The starting design is a 90-residue helical minibinder that rests on its target, a cyclic nucleotide-binding domain protein from Flavobacteriaceae, through helices 1, 3 and 4 and the loop before helix 4. Every structure and every effect on binding described here is predicted by computation, not measured.

Target: MLDAHQISTKSYFIRKGMLRTYFLKDGKEVSEYFCSVNEWINSPRSFMQRKKDIYYIDAIETTEAFSLHVNDLVYLFDHFPEMERYSRLSMGTIFGHLMERITSMRFASAKEKYDHFCETYHDIYHRIPLGMIASYIGITQETLSRIRAEK

Starting binder: GFFLLYFAEQLAEYVEGFDPDLEEEVKELRKALKEDPNEDYSEEFIQLVIRFLHKLEPDVDEDEIDRIVKFRFDNFFDLMSEVEELLKSQ

This is the structural model for those sequences.
Amino acid sequence: MLDAHQISTKSYFIRKGMLRTYFLKDGKEVSEYFCSVNEWINSPRSFMQRKKDIYYIDAIETTEAFSLHVNDLVYLFDHFPEMERYSRLSMGTIFGHLMERITSMRFASAKEKYDHFCETYHDIYHRIPLGMIASYIGITQETLSRIRAEK
Amino acid sequence: GFFLLYFAEQLAEYVEGFDPDLEEEVKELRKALKEDPNEDYSEEFIQLVIRFLHKLEPDVDEDEIDRIVKFRFDNFFDLMSEVEELLKSQ
Repeated sequence: MLDAHQISTKSYFIRKGMLRTYFLKDGKEVSEYFCSVNEWINSPRSFMQRKKDIYYIDAIETTEAFSLHVNDLVYLFDHFPEMERYSRLSMGTIFGHLMERITSMRFASAKEKYDHFCETYHDIYHRIPLGMIASYIGITQETLSRIRAEK
Repeated sequence: GFFLLYFAEQLAEYVEGFDPDLEEEVKELRKALKEDPNEDYSEEFIQLVIRFLHKLEPDVDEDEIDRIVKFRFDNFFDLMSEVEELLKSQ
């Protein structure tokens, strides 16, 4: 299992499980992104223009992933034509996630924020711990538990 | 590079019919990327994305938009720039 104290400067391709990226705001975790099987995630590198924004990756369930160094990526691009198509597909999801993340921030109610989160992550939201969901959408875990119970 | 032009083409699809000034600026970025592919336009691209998303969601804090956009692209651009450079040296 990966956690914040095992930060890597590599890319991961997920075979099984789920990874999360997060940062610390006033000492508390704020979840930024979730990814699961057959998705690519890059570990954070030093942010020269954003010195205070340090991002971490951890595994939120038992995860099997390939860790890919830049030299491994070069080898894959040199030897496997499929790699370019895969890269384009991975890039194509970035705008979708940006749009959903930004749009979700304008919702006024916790119920709306949660419903939108479940739509965005419809395949995996039920596997994500409530505390992490709450930090992603910007509400307390107690508030999230209440709105889920209100059905 | 090649990866940045792909992103600029994706952004062009999002801004089409949305904002004429952004459409023109994205068009100019795509032209610049094709004419001078070795020049680093990543900061210009990031700023256009931030402006698009701010216009799309004007009630969202600009600093949050800036953070989220830079989070999604900075790691990718750093990594793929290194990959492209190593591929050229082979």

Binder helices 1 and 3 cover a hydrophobic stripe formed by the target's M91, F95 and M99, and the loop reaches target I102 and R106. Helix 4 runs past the target's strand residues E32 and Y33 and ends against a second hydrophobic patch, made of target V70, L73, V74 and F77. Each step is compared with the reference, the best design so far.

## Step 1: along helix 4

E64T, F71Y, E82R and L86Y together rank far worse than the starting design, which remains the reference. The original residues touch target M105, the strand surface around Y33, and V70 and V74. The variant cannot be placed reliably on the target, so there are no new contacts to explain the drop.

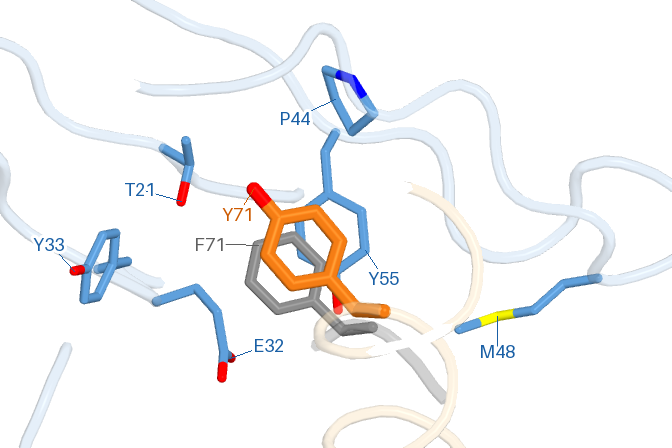
F71Y, with the old side chain in gray, the new one in orange, and target residues including T21, E32, Y33 and Y55 in blue. Here and below, any dashes link polar atoms that lie close in one sampled model; the discussion ignores those that don't recur across predictions.

## Step 2: positions 57 and 75

E57F with N75P is predicted to be advantageous, and both are carried forward. In the loop, E57 has a hydrogen bond to target T103 and a salt bridge to R106. F57 gives these up and lies against target M99, I102 and R106, plausibly a good setting for a nonpolar ring. In helix 4, P75 loses the asparagine's hydrogen bond to the target R45 backbone and sits against N42 and P44. Either replacement could account for the gain.

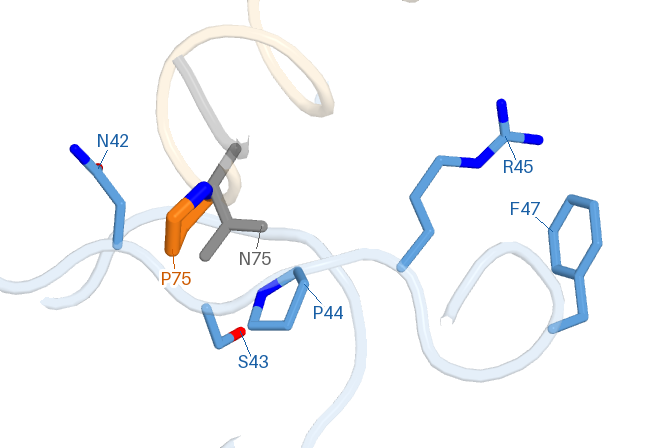
N75P beside target N42, P44, R45 and F47.

## Step 3: near the chain ends

With F7L and Q90L, predicted affinity decreases sharply, and neither is kept. In the reference, F7 of helix 1 leans on target M91 and the terminal Q90 hydrogen-bonds to target D78. Leucine offers less surface than the ring and cannot form that side-chain bond, but without a dependable model of the variant complex, these explanations are guesses.

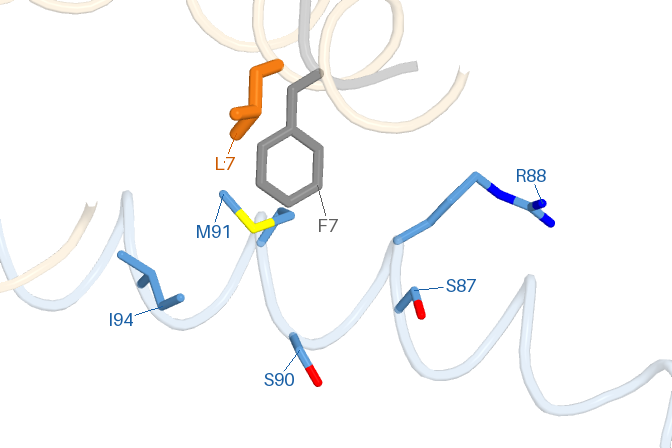
F7L near target R88, M91 and I94.

## Step 4: aromatic side chains

D59W, D74F, M80F and V83W score far below the reference and are dropped. Beforehand, D59 pairs with target R106, D74 has no steady partner, and M80 and V83 meet the patch around target F77. No convincing pose emerges for the variant. A lost salt bridge or crowding at that patch could each contribute.

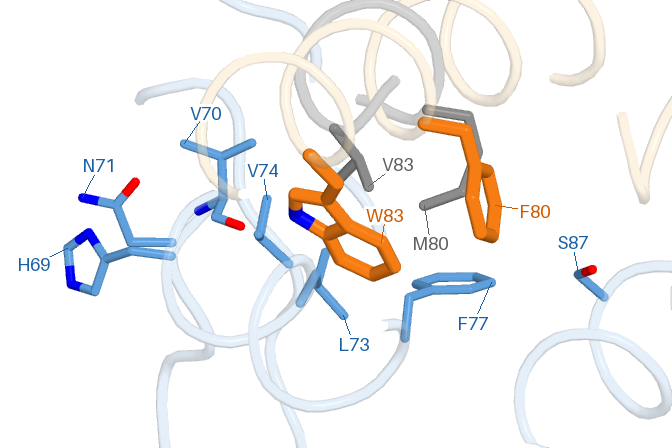
V83W and M80F, with the variant laid onto the earlier pose, near target L73, V74 and F77.

## Step 5: the end of helix 3

L53M and L56V rank worse, leaving the reference unchanged. M53 retains the leucine's contacts with target F95 and I102 and adds L98 and M99. The shorter V56, however, only grazes target M99, where L56 sat firmly. That looser fit, or valine's poorer suitability for a helix, may outweigh the methionine's reach.

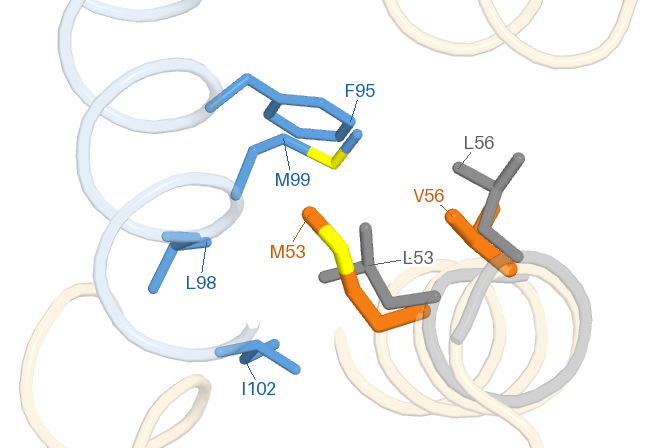
L53M and L56V with target F95, L98, M99 and I102.

## Step 6: helices 1 and 3

The combination of F7I, Y14Q, V49I and L53M is predicted to be damaging and is set aside. I7 and I49 still touch target M91 and F95, respectively. Q14 loses the tyrosine's hold on target F95, while M53 moves from F95 to M99, and binder F52 also lets go of F95. Thinner coverage of this target ring is a plausible cause.

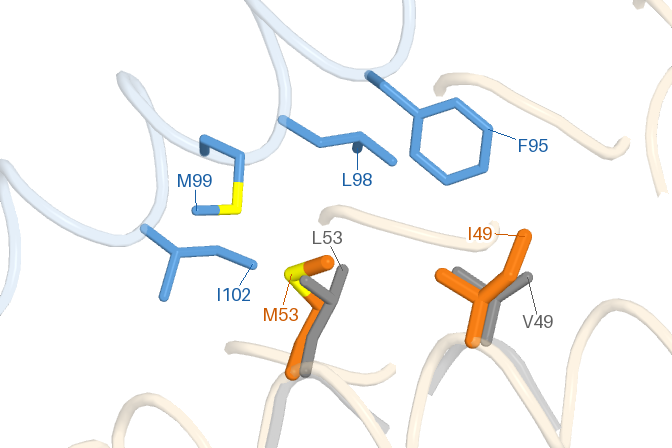
L53M and V49I alongside target F95, L98, M99 and I102.

## Step 7: positions 53, 60, 72 and 90

L53Y, V60Y, R72S and Q90E are predicted to be tolerated, ranking about level with the reference, which stays in place. The binder shifts, and Y53 leaves target F95 to hydrogen-bond with T103 and the M99 backbone. Y60 retains only target M105 among the valine's partners, S72 loses the arginine's close packing, and E90 puts a negative charge near target D78 in place of a hydrogen bond. Gains and losses may cancel.

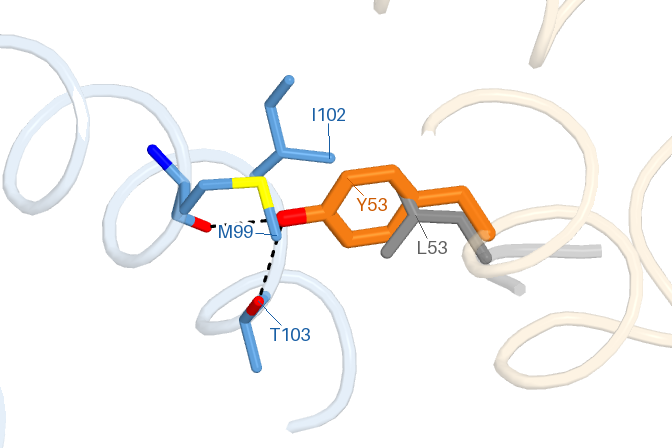
L53Y near target M99, I102 and T103, with the old binder laid onto the new pose.

## Step 8: positions 79 and 82

L79W and E82F are predicted to destabilize the complex and are not kept. In helix 4, W79 stays on target V70 and L73 while exchanging T9 for S11 and N42. F82 still touches target V70 but forfeits the glutamate's salt bridge to R45. The extra aromatic surface apparently does not repay what is lost.

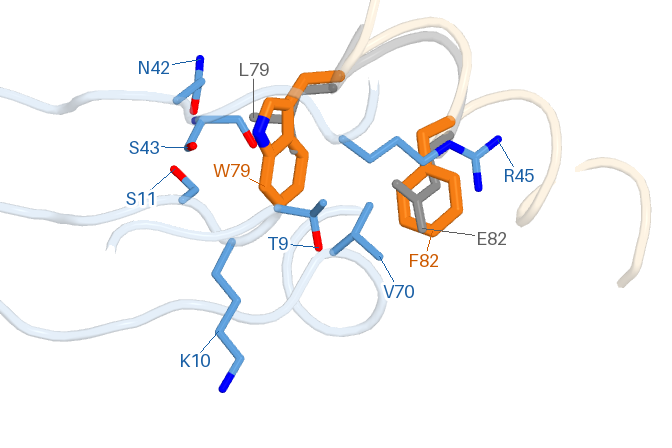
L79W and E82F among target T9, S11, N42, R45 and V70.

## Step 9: helices 1 and 4

Predicted affinity increases with Q10I, I68T, R72H and F73L, and this variant becomes the reference. I10 gives target M91 a nonpolar neighbor in place of glutamine. T68 stays on target R101 and trades M105 for L98 and I102. H72 preserves much of the arginine's packing and adds a hydrogen bond to target E32, whereas L73 merely brushes target I94 and L98, which the phenylalanine pressed against. The new bond may help, but the gain belongs to the whole set.

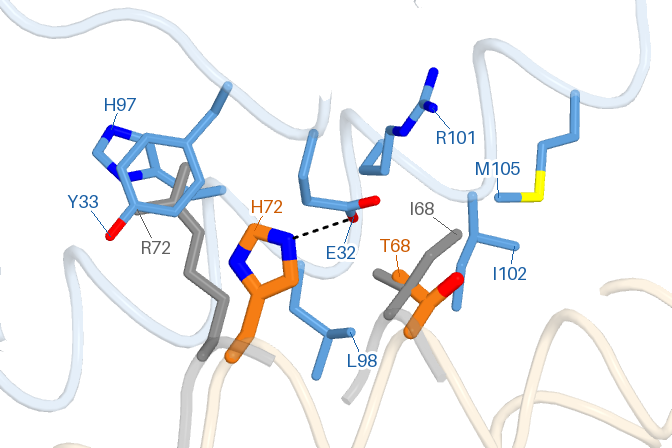
R72H and I68T with target E32, Y33, H97, L98, R101 and I102.

## Step 10: positions 74 and 80

D74G and M80Y score above the reference, and both are adopted. Glycine gives up the aspartate's salt bridge to target R50 but hydrogen-bonds through its backbone to target S46, while binder D63 and D66 take over the pairing with R50. Y80 rests on target F77, as the methionine did. The rearranged polar contacts along helix 4 may explain the improvement, though neither replacement is tested alone.

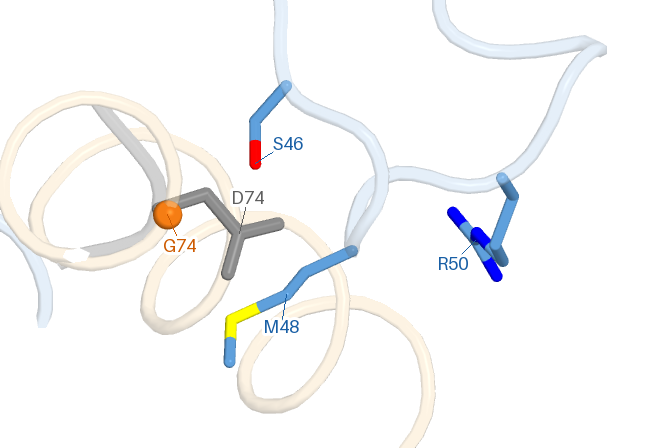
D74G beside target S46, M48 and R50.

## Step 11: positions 66 and 90

D66W with Q90Y is predicted to be strongly damaging, so the reference stands. Neither new ring finds a lasting partner. Q90 only skimmed target V74 and D78, but D66 formed a salt bridge with target R50, and the bridge from binder D63 disappears along with it. Losing this charge pairing seems the likelier cause.

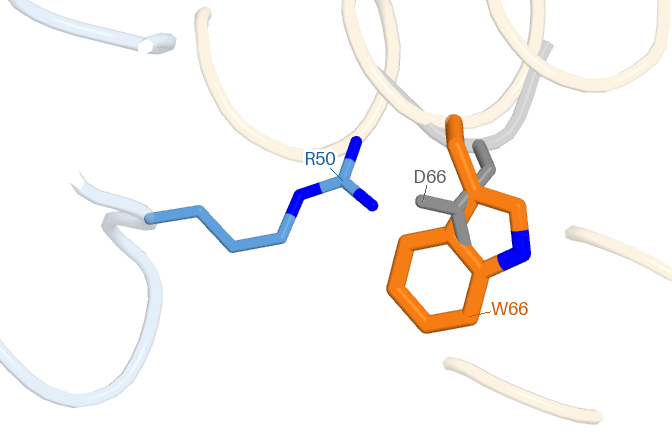
D66W and target R50.

## Step 12: two acidic positions

D78F and E84D, both in helix 4, rank far worse and are discarded. Binder D78 hydrogen-bonds to target S46 and the F47 backbone, whereas F78 can only lie against target T9 and S46. Position 84 has no steady target contact in either form. This suggests that the target loop needs a polar partner here.

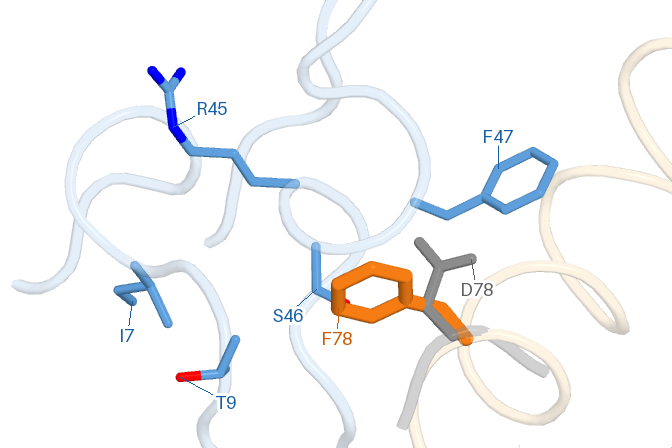
D78F near target T9, S46 and F47.

## Step 13: positions 59 and 71

D59T and F71Y score below the reference, and neither is retained. T59 loses the loop's salt bridge to target R106. Y71 gains a hydrogen bond to target T21 but no longer packs against Y33 and P44 as phenylalanine does. Either loss might outweigh the new bond.

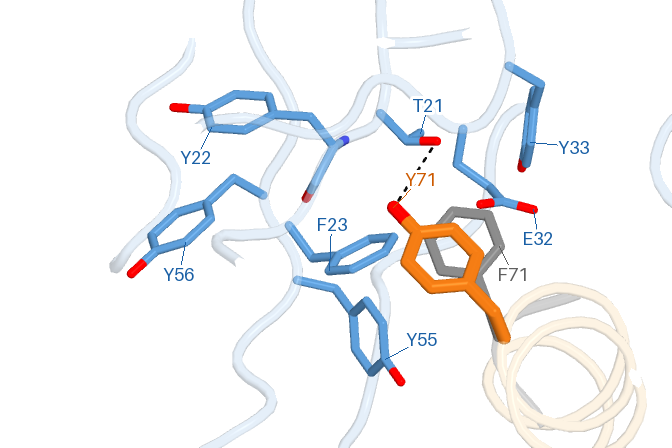
F71Y against target T21, E32, Y33 and Y55.

## Step 14: positions 76 and 83

F76S and V83I are predicted to stabilize the complex, and both enter the reference. S76 exchanges the ring's contacts with target M91 and I94 for a hydrogen bond to N42. Binder Y80 now reaches target S87 and M91, perhaps compensating for the missing ring. I83 stays on target L73 and F77 and touches V74 instead of V70, so a slightly larger aliphatic side chain may suit this patch.

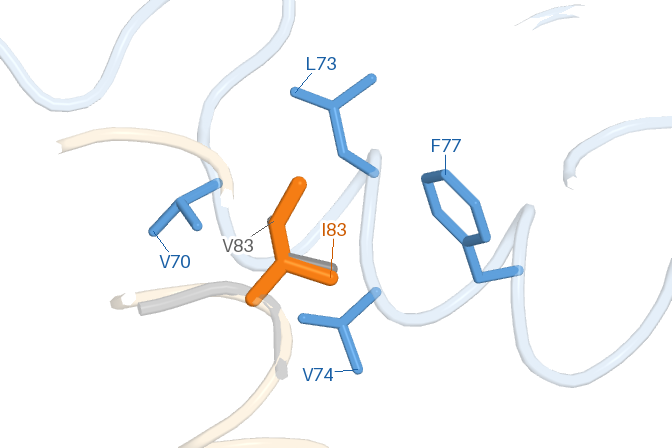
V83I among target V70, L73, V74 and F77.

## Step 15: neighbors in helix 4

K70H and F71L bring a large decrease in predicted affinity and are rejected. K70 lies along target M48 and Q49, with a backbone hydrogen bond to Q49, while H70 touches only R50. L71 keeps target E32 and Y55 and gains F23, but loses T21, Y33 and P44. The original pair seems to fit this junction of loop and strands more closely.

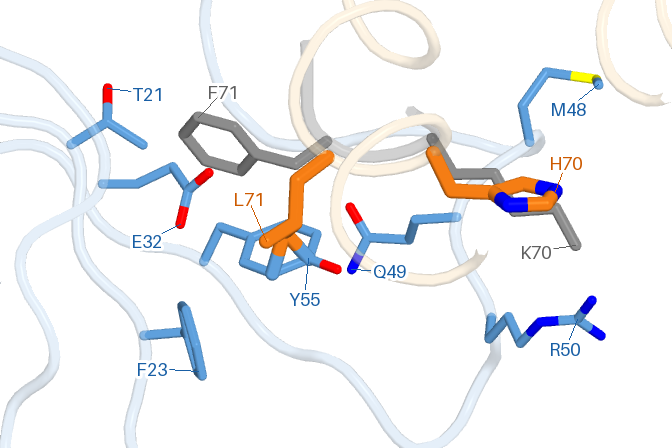
F71L and K70H with target T21, E32, M48, Q49, R50 and Y55.

## Step 16: across three helices

Y14W, S42I, E82M and L87Y rank far worse, and the reference is unchanged. W14 and M82 keep their predecessors' partners, I42 loses a faint touch on target M48, and Y87 leaves target F77 while forming hydrogen bonds to target D78 and the V74 backbone. These local changes do not readily explain so large a drop. Elsewhere, binder D63 and D66 lose their salt bridges to target R50, which may matter more.

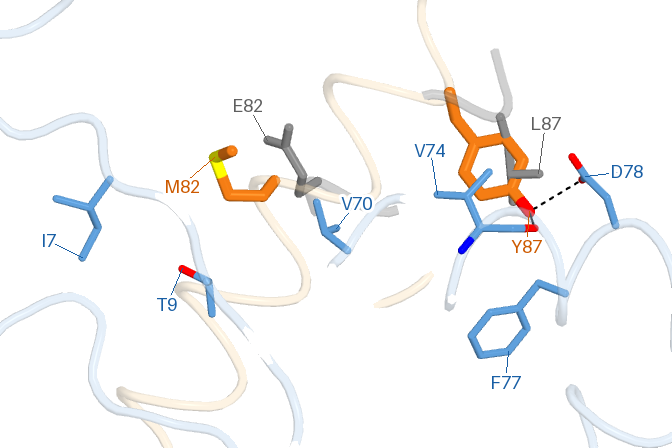
L87Y and E82M near target V70, V74, F77 and D78.

## What the target wants

The best design comes from step 14 and ranks far better than the start. It carries Q10I, E57F, I68T, R72H, F73L, D74G, N75P, F76S, M80Y and V83I, and its interface is modelled with confidence.

Final binder: GFFLLYFAEILAEYVEGFDPDLEEEVKELRKALKEDPNEDYSEEFIQLVIRFLHKLFPDVDEDEIDRTVKFHLGPSFDLYSEIEELLKSQ

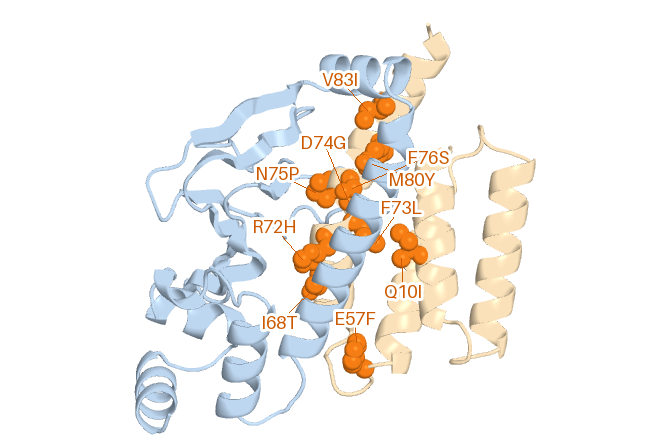
The final complex, with the target in pale blue, the binder in pale orange, and side chains that differ from the start as orange spheres.

The predictions favor hydrophobic coverage of two target surfaces. Binder F7, I10, Y14, L53 and F57 cover the target stripe from M91 to I102. Binder L79, I83, L86 and L87 supply aliphatic side chains to the patch around target V70 and V74, with Y80 alongside on target F77. On the target's strands, phenylalanine appears preferred at binder position 71: every variant changing it ranks worse, although each also carries other replacements.

Along the target's loops, the predictions favor small or polar partners. Binder G74, P75 and S76 fit against the target stretch from N42 to S46, and binder D78 hydrogen-bonds to S46 and the F47 backbone. Aspartates at binder positions 63 and 66 pair with target R50, and another at 59 pairs with R106. Back on the strands, binder H72 hydrogen-bonds to target E32.

The main thing to avoid is trading these polar contacts for bulk. Every variant that puts an aromatic residue in place of an acidic one in helix 4 scores below its reference, whereas the same kind of exchange at loop position 57, beside the hydrophobic stripe, is part of a predicted gain. Because replacements always come in groups, these preferences for individual positions remain inferences.